# Nanobody variants against Actin-binding Rho-activating protein

Target, Actin-binding Rho-activating protein: MRGKDAHAHIGKEMEELCLVIRNTGKKEQDGQVRITFKQLFDRYVTISNKLVGVLLRARKYGLVDFEGEMLWQGKDDSVVITLFEDKDYPGIS

Starting nanobody, numbered sequentially along the chain: QVQLVETGGGLVQPGGSLRLSCTASGFGVSSRRMTWYRQAPGKQRELVAVISGDGSFINYTDSVRGRFTISRDNTKNMVYLQMNSLKPEDTAVYYCNVGGSRSWGQGTQVTVSS

Modelled complex:
Amino acid sequence: MRGKDAHAHIGKEMEELCLVIRNTGKKEQDGQVRITFKQLFDRYVTISNKLVGVLLRARKYGLVDFEGEMLWQGKDDSVVITLFEDKDYPGIS
Amino acid sequence: QVQLVETGGGLVQPGGSLRLSCTASGFGVSSRRMTWYRQAPGKQRELVAVISGDGSFINYTDSVRGRFTISRDNTKNMVYLQMNSLKPEDTAVYYCNVGGSRSWGQGTQVTVSS
């Protein structure tokens, strides 16, 4: 499906998120990449102040998952974020 | 307690249909990526179908595409797998999973045999 111009910008932020998680997190035995919110937040401090917003949207599109309705610095530092590397979705690679 | 319970499995002839249900308790499935996996004896657990929290992303493994349909009802905290045109190679224990969790339910057995 061809995206709109606004979706193209949102898509680039999600692409960057996936690259940061892939490069900073740990690839586990099931082929997925996992990182704590603390680790990702610390990495993102020099990139953008939109991390939580991008994470929520990436979860909506099925690219990542994590527990909870929101992520709060401090409270949710230990929440694990999973990046799904499924071959069956031709989205961000 | 956080649980996923799979139901709806059974014995069916080739070409038949089954509808699997996944009921979540202790947490909400809204906004969560939900996945059906299956595991045949002696084989690794394999992805069957995935659905995003709002349903905007759905995908299937090639061997079930066109025959199986994943869906969700967030108001009932449930996920479904409609399985049509069943084949003997679909025989497996089917599991639902939330967000790539390492915690698994007991699954539901699907057996396709004449």

All structures and changes in binding here were computed, not measured.

## 1. R33H/S56W/F57L

In the binder's CDR1, R33 hydrogen-bonded to the backbone of target G62, lay against G62 and F84, and used its own backbone to bond to D65. In CDR2, S56 grazed target K60 and F57 rested on Y89.

With R33H/S56W/F57L in place, the binder was predicted to fall far short of the baseline, the starting design. No reliable binding arrangement emerged. Histidine lacks arginine's reach and tryptophan needs far more room than serine, but the loss could not be assigned to any one change.

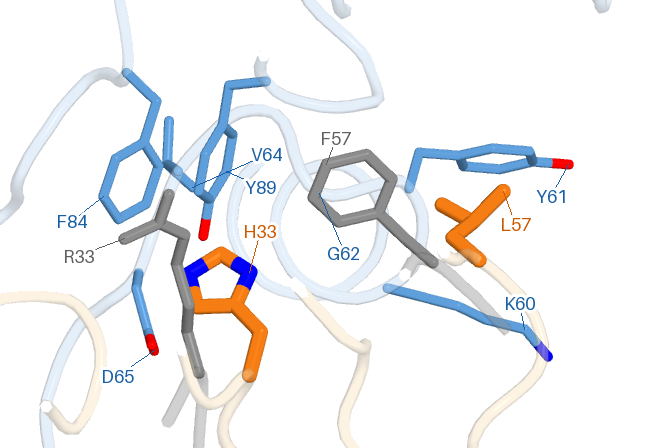
R33H and F57L near target G62, D65, F84 and Y89, with old side chains gray, new ones orange and target residues blue. Throughout, dashed lines are the polar contacts of just the one model drawn; the description keeps to bonds found in a majority of the models.

## 2. R32K

R32, in CDR1, formed a salt bridge with target D65, hydrogen-bonded to the backbone of F66 and lay against D65 and E67. It also sat near the like charge of target R59.

As a result of R32K, predicted affinity dropped sharply, and the complex could not be modelled with confidence. Lysine kept the positive charge, so the site probably needed more than that. Arginine's broad, flat guanidinium group can engage a carboxylate and a backbone carbonyl together in a way that lysine's amine matches poorly.

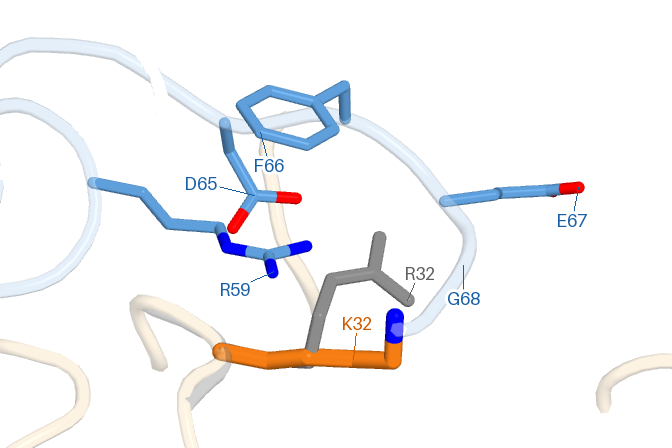
R32K overlaid on the earlier pose, with target R59, D65, F66 and E67.

## 3. S52E

The CDR2 residue S52 hydrogen-bonded to the backbone of target K60.

The computed effect of S52E, judged against the baseline, was a large reduction in binding, with no dependable pose. A small hydroxyl can sit close to a backbone and donate a hydrogen bond. Glutamate is longer, charged and normally unable to donate, so it may have been hard to accommodate even with a lysine nearby.

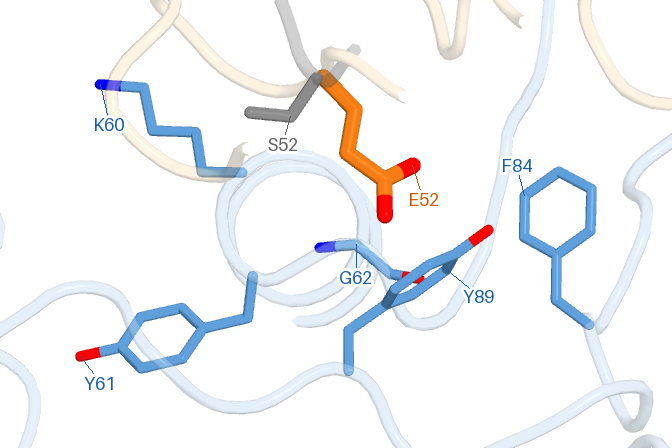
S52E beside target K60, Y61 and G62.

## 4. R32N

This variant put a short, neutral amide in place of the arginine that linked CDR1 to target D65 and the F66 backbone.

R32N gave a much looser predicted binder than the baseline, and its position on the target was uncertain. Asparagine can form hydrogen bonds, but it cannot form a salt bridge and was probably too short to span the same distance.

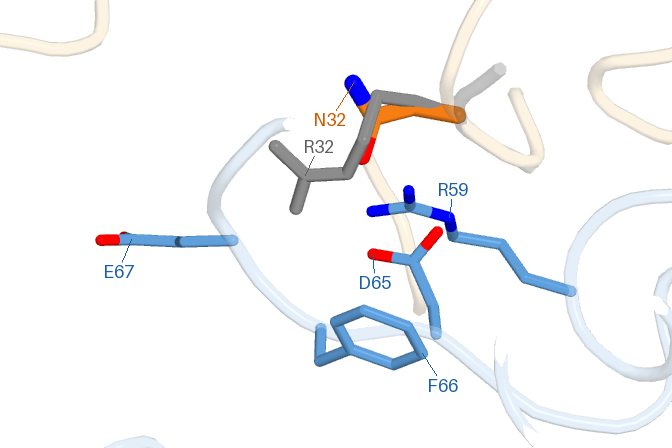
R32N superimposed on the earlier pose, near target D65, F66 and E67.

## 5. G99L

G99, in CDR3, made only faint contact with target D65, T82 and F84.

With G99L in place, the binder was predicted to underperform the baseline by a wide margin. No credible complex was obtained. Faint contact evidently did not imply spare room: a side chain may have crowded the interface, or the loop may have needed a backbone shape that glycine adopts most easily.

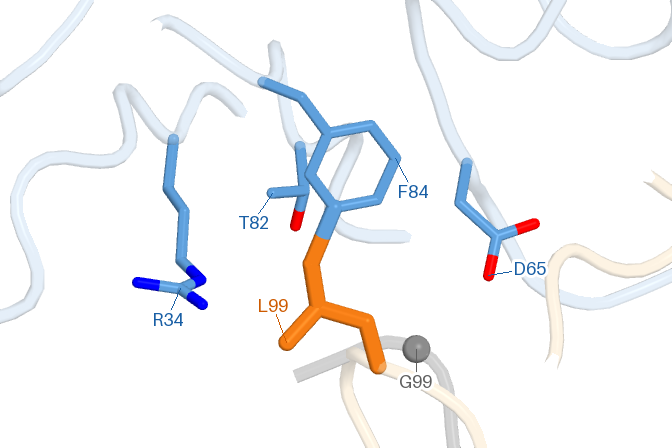
G99L with target R34, D65, T82 and F84.

## 6. R32W/S52E/G99K

Each CDR carried a change. Binder R32 had paired with target D65, S52 had bonded to the K60 backbone, and G99 had brushed D65, T82 and F84.

Together these changes lowered predicted affinity and left the pose unresolved. Tryptophan could not replace the salt bridge, and the other changes put long, charged side chains at compact positions. The decline was plain but smaller than for S52E alone, a difference that no contacts were available to explain.

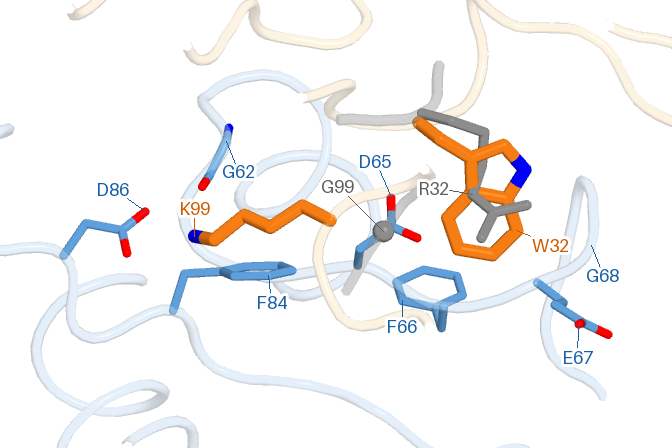
R32W and G99K placed on the earlier pose, with target D65, F66, E67 and F84.

## 7. R32Y

Tyrosine replaced the CDR1 arginine that lay along target D65 and E67 and bonded to the F66 backbone.

The modelled effect of R32Y was a steep loss of binding relative to the baseline, without a trustworthy pose. Tyrosine offers a flat surface and a hydrogen-bond donor but no positive charge. Taken with the lysine and asparagine variants, this suggested that the acidic patch needed arginine's charge and geometry together.

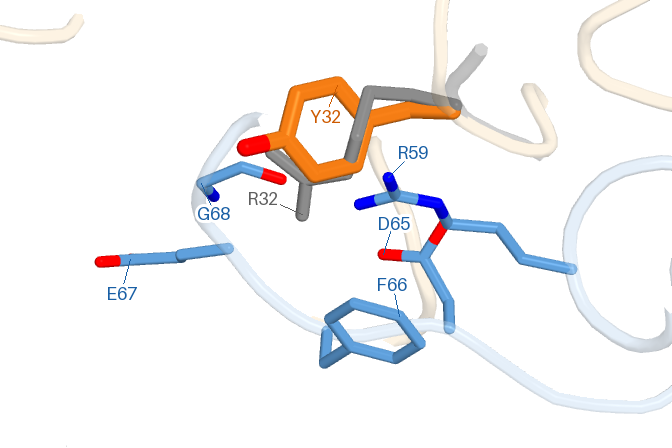
R32Y overlaid on the earlier pose, beside target R59, D65, F66 and E67.

## 8. R33L

The side chain of binder R33 lay against target G62 and F84 and hydrogen-bonded to the G62 backbone.

The R33L variant was predicted to bind far more loosely than the baseline and could not be placed reliably. Leucine might suit a phenylalanine neighbour, but it has no polar tip for the G62 backbone. Hydrophobic contact alone was apparently insufficient.

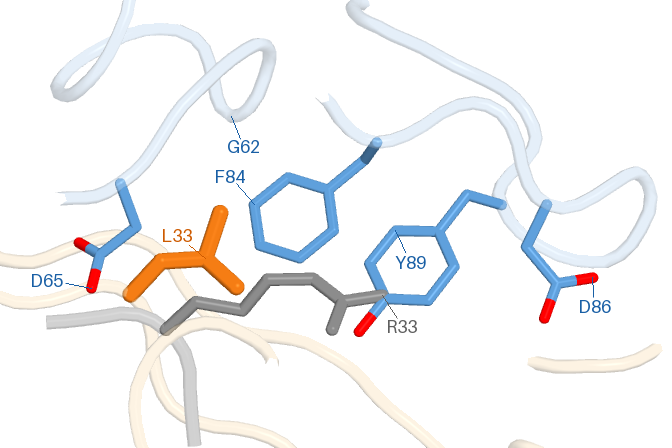
R33L near target G62, D65 and F84.

## 9. N59F/G99I/R102Y

Binder N59, in CDR2, grazed target Y89, and G99 lay lightly against D65, T82 and F84. In CDR3, R102 formed a salt bridge with target E28 while sitting near the like charge of R34.

With N59F/G99I/R102Y in place, the binder did far worse than the baseline in prediction, and no convincing pose was found. Losing the E28 salt bridge could have mattered, as could adding bulk at position 99, but this variant did not separate the causes.

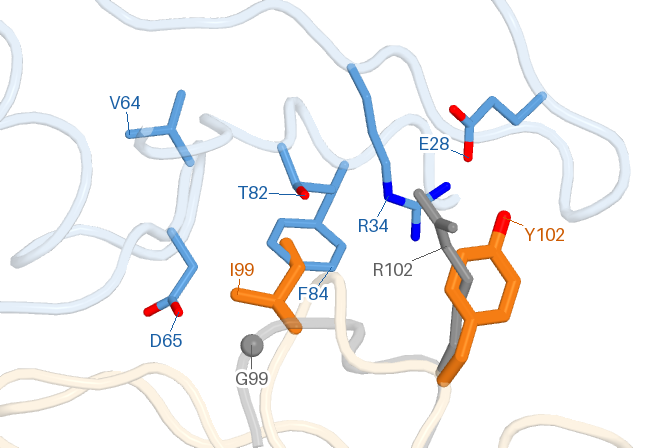
R102Y and G99I superimposed on the earlier pose, with target E28, R34, D65 and F84.

## 10. D54N

D54, in CDR2, rested against target K60 and formed a salt bridge with it.

As a result of D54N, predicted affinity increased, and this variant became the baseline. The pose shifted. N54 still lay against K60, and the backbones of binder G53 and N54 now hydrogen-bonded to the K60 backbone. Binder R32 gained contact with target R59 but lost E67 and its bond to F66, while R33 lost its backbone bond to D65.

An exposed salt bridge can be worth little because water competes for both charges. Giving it up may have let CDR2 settle into a better backbone pairing.

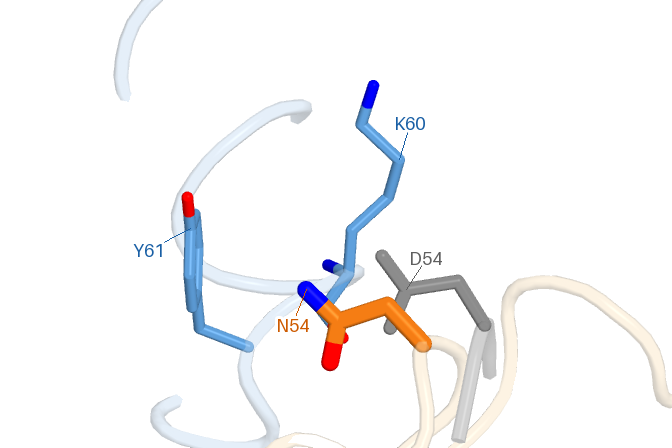
D54N beside target K60 and Y61.

## 11. S52Y

In the D54N baseline, binder S52 sat against target Y61.

The predicted effect of S52Y on binding was a reduction. Y52 touched both Y61 and G62, but the pose moved and binder N54 lost its contact and backbone bond with K60. Binder R32 regained F66 and E67 while losing contact with R59. The ring probably displaced CDR2 from K60, which, like the glutamate result, pointed to a need for a small residue here.

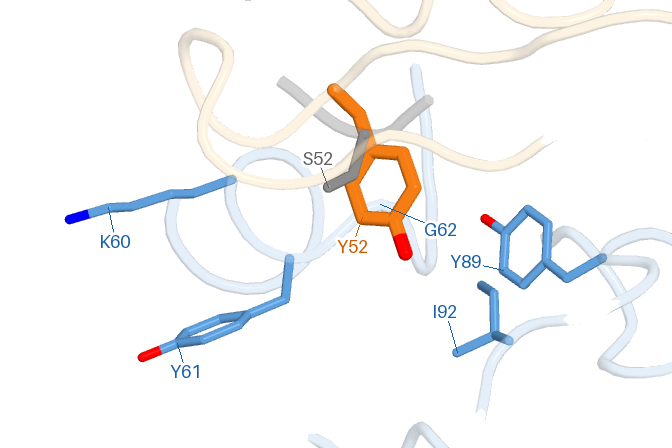
S52Y with target K60, Y61 and G62.

## 12. R32T/V50Y/R102K

Binder R32 lay against target R59 and D65, forming a salt bridge with the latter. V50, in CDR2, had no consistent target contact, and R102 paired with target E28 near R34.

R32T/V50Y/R102K yielded a far looser predicted binder than the baseline, with no well-defined complex. Threonine could not keep the D65 salt bridge, a plausible cause given the earlier results at position 32. The individual effects of V50Y and R102K could not be read from this variant.

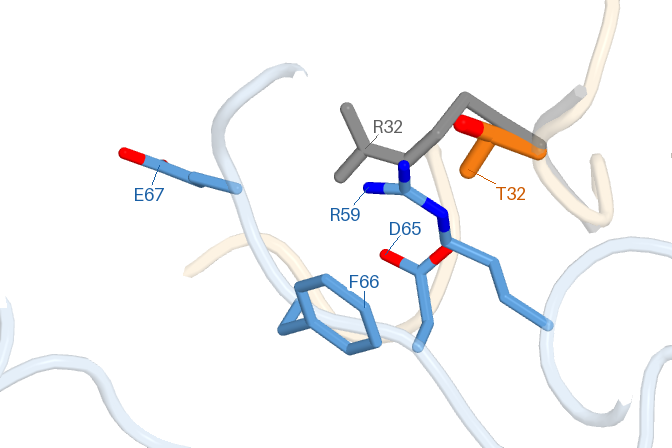
R32T placed on the earlier pose, near target R59, D65, F66 and E67.

## 13. S31M/S56V/G99L

S31, in CDR1, skimmed target R59 and K60. Binder S56 rested on target Y61, and G99 lightly touched D65 and F84.

With these hydrophobic changes in place, the binder was expected to perform far below the baseline, and its pose was uncertain. G99L had caused a large loss by itself and may have done so again, so little could be concluded about positions 31 and 56.

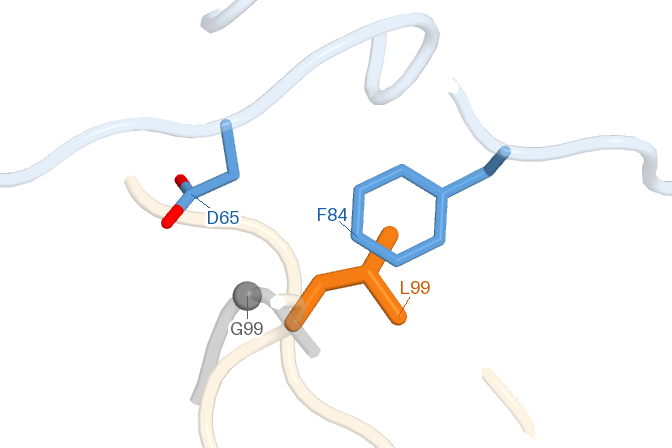
G99L overlaid on the earlier pose, with target D65 and F84.

## 14. F57Y/N59L/G99W

Binder F57 had marginal contact with target Y61 and Y89, N59 with Y89, and G99 with D65 and F84.

As a result of F57Y/N59L/G99W, computed affinity fell steeply, and no reliable pose remained. Tryptophan at position 99 was a likely contributor, since every variant replacing that glycine had lost ground. The CDR2 changes were not tested separately.

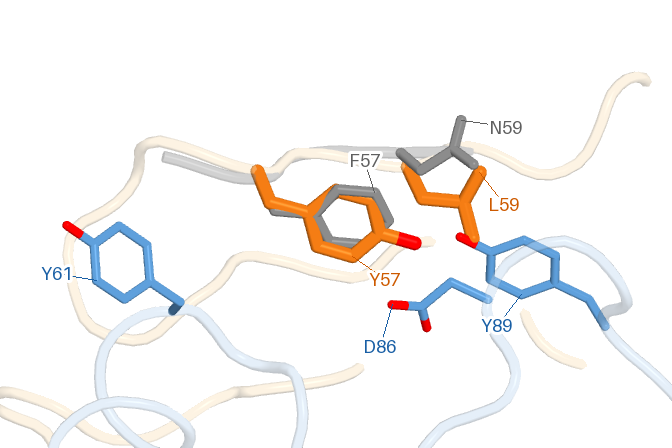
F57Y and N59L superimposed on the earlier pose, near target Y61, D86 and Y89.

## 15. R102K

Binder R102 formed a salt bridge with target E28, close to the positive charge of target R34.

The predicted effect of R102K alone was an improvement over the baseline, and it was carried forward with D54N. The pose shifted, but K102 kept both the salt bridge and the proximity to R34, so the contacts did not explain the gain. Lysine's smaller charged group may have fitted more easily beside R34. The same exchange that was costly at position 32 thus helped here.

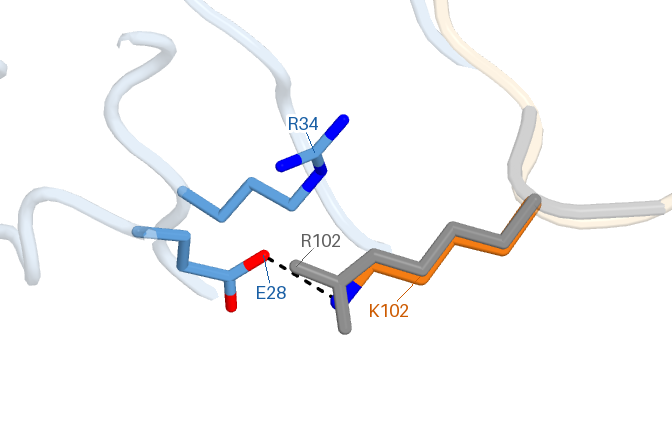
R102K with target E28 and R34, the old binder overlaid on the new pose.

## 16. R33K

In the D54N/R102K baseline, binder R33 bonded to the backbone of target G62, lay against G62 and F84, and formed a salt bridge with D86. Its own backbone again bonded to D65.

R33K produced a much weaker predicted binder than the baseline, with no dependable placement. Neither leucine's hydrophobicity nor lysine's charge had sufficed here. The site probably favored arginine's flat, hydrogen-bonding tip, which can meet a backbone while lying against an aromatic ring.

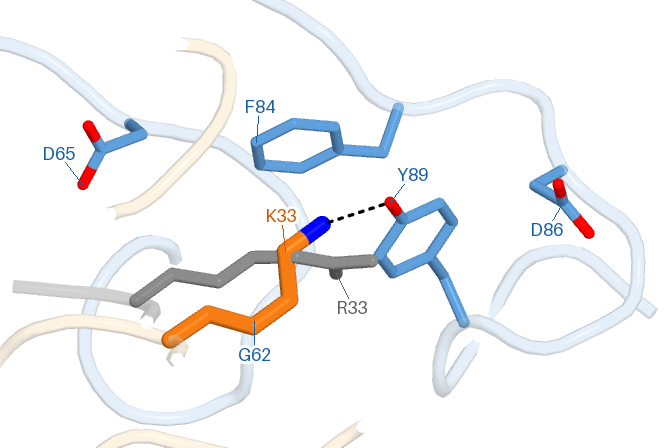
R33K beside target G62, D65, F84 and D86.

## 17. G53A

G53, in CDR2, was joined to target K60 by a hydrogen bond between their backbones.

With G53A in place, the binder was predicted to underperform the baseline. A53 kept the bond and added contact with K60, so the contacts did not account for the loss. The methyl group may have slightly strained the loop in this setting.

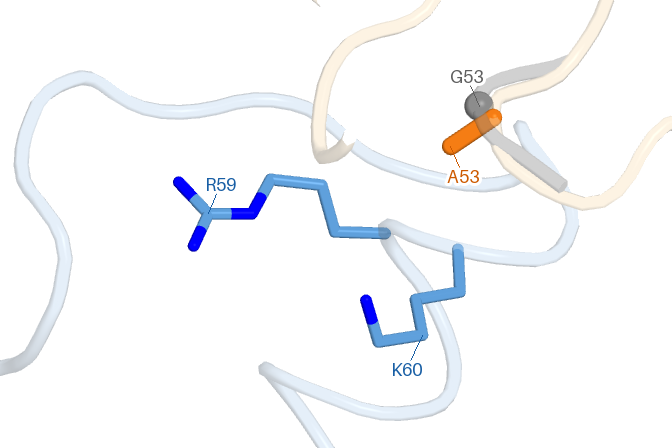
G53A near target R59 and K60.

## 18. G28N/S31I/G53A

In the binder's CDR1, G28 had no consistent target contact and S31 only brushed target R59, K60 and D65. G53 bonded to the K60 backbone.

As a result of G28N/S31I/G53A, predicted affinity rose above the baseline, and all three changes were kept. In a shifted pose, binder N28 hydrogen-bonded to target E69, while I31 lay against R59 and E69 and bonded to R59 through its backbone. A53 kept its backbone bond and rested against K60.

An amide suits a carboxylate partner, and isoleucine can cover the nonpolar stems of charged side chains. Since G53A alone had been unfavorable, the CDR1 changes probably either outweighed it or altered its setting, though their separate contributions were unknown.

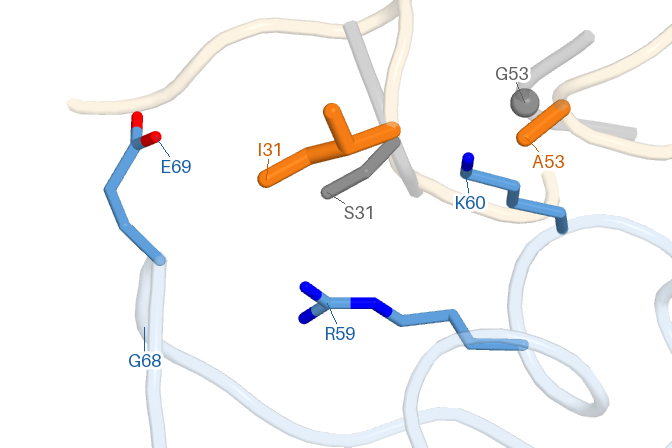
S31I and G53A with target R59, K60, G68 and E69.

## The best design and what the target favors

The best design carried G28N/S31I/G53A/D54N/R102K. It was predicted to bind far better than the starting nanobody, with a confidently modelled interface.

Final sequence: QVQLVETGGGLVQPGGSLRLSCTASGFNVSIRRMTWYRQAPGKQRELVAVISANGSFINYTDSVRGRFTISRDNTKNMVYLQMNSLKPEDTAVYYCNVGGSKSWGQGTQVTVSS

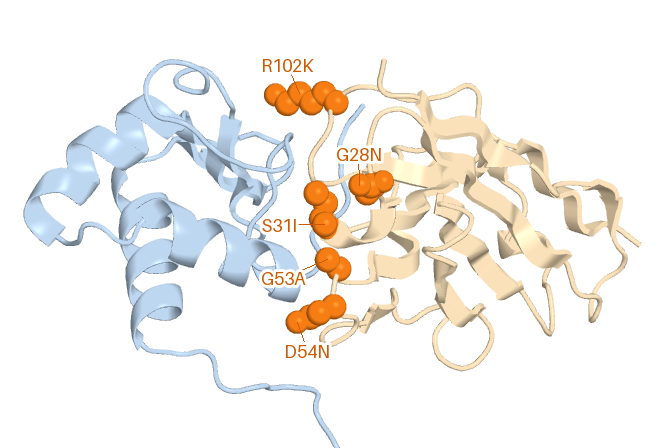
The final complex, with the target pale blue, the binder pale orange and side chains that differ from the start shown as orange spheres.

The predictions favored arginine at binder positions 32 and 33. In the final model, R32 paired with target D65 and the F66 backbone, while R33 engaged G62 and F84. Even lysine was a poor substitute at either position. Nearby, a polar N28 and a hydrophobic I31 extended the interface to target E69 and R59, although they were favored only as part of a combination.

Along target K60 and Y61, the predictions favored a close backbone fit, with a small residue at binder position 52 and neutral asparagine over aspartate at 54. Alanine at 53 appeared in the best design but was unfavorable alone. Binder S56 rested on target Y61, and F57 and N59 met D88, though none was varied in isolation.

In CDR3, the binder's G100 backbone bonded to target R34, and lysine was preferred to arginine at 102, opposite target E28. The predictions argued against replacing either CDR1 arginine, placing a large or acidic side chain at 52, or adding bulk at G99.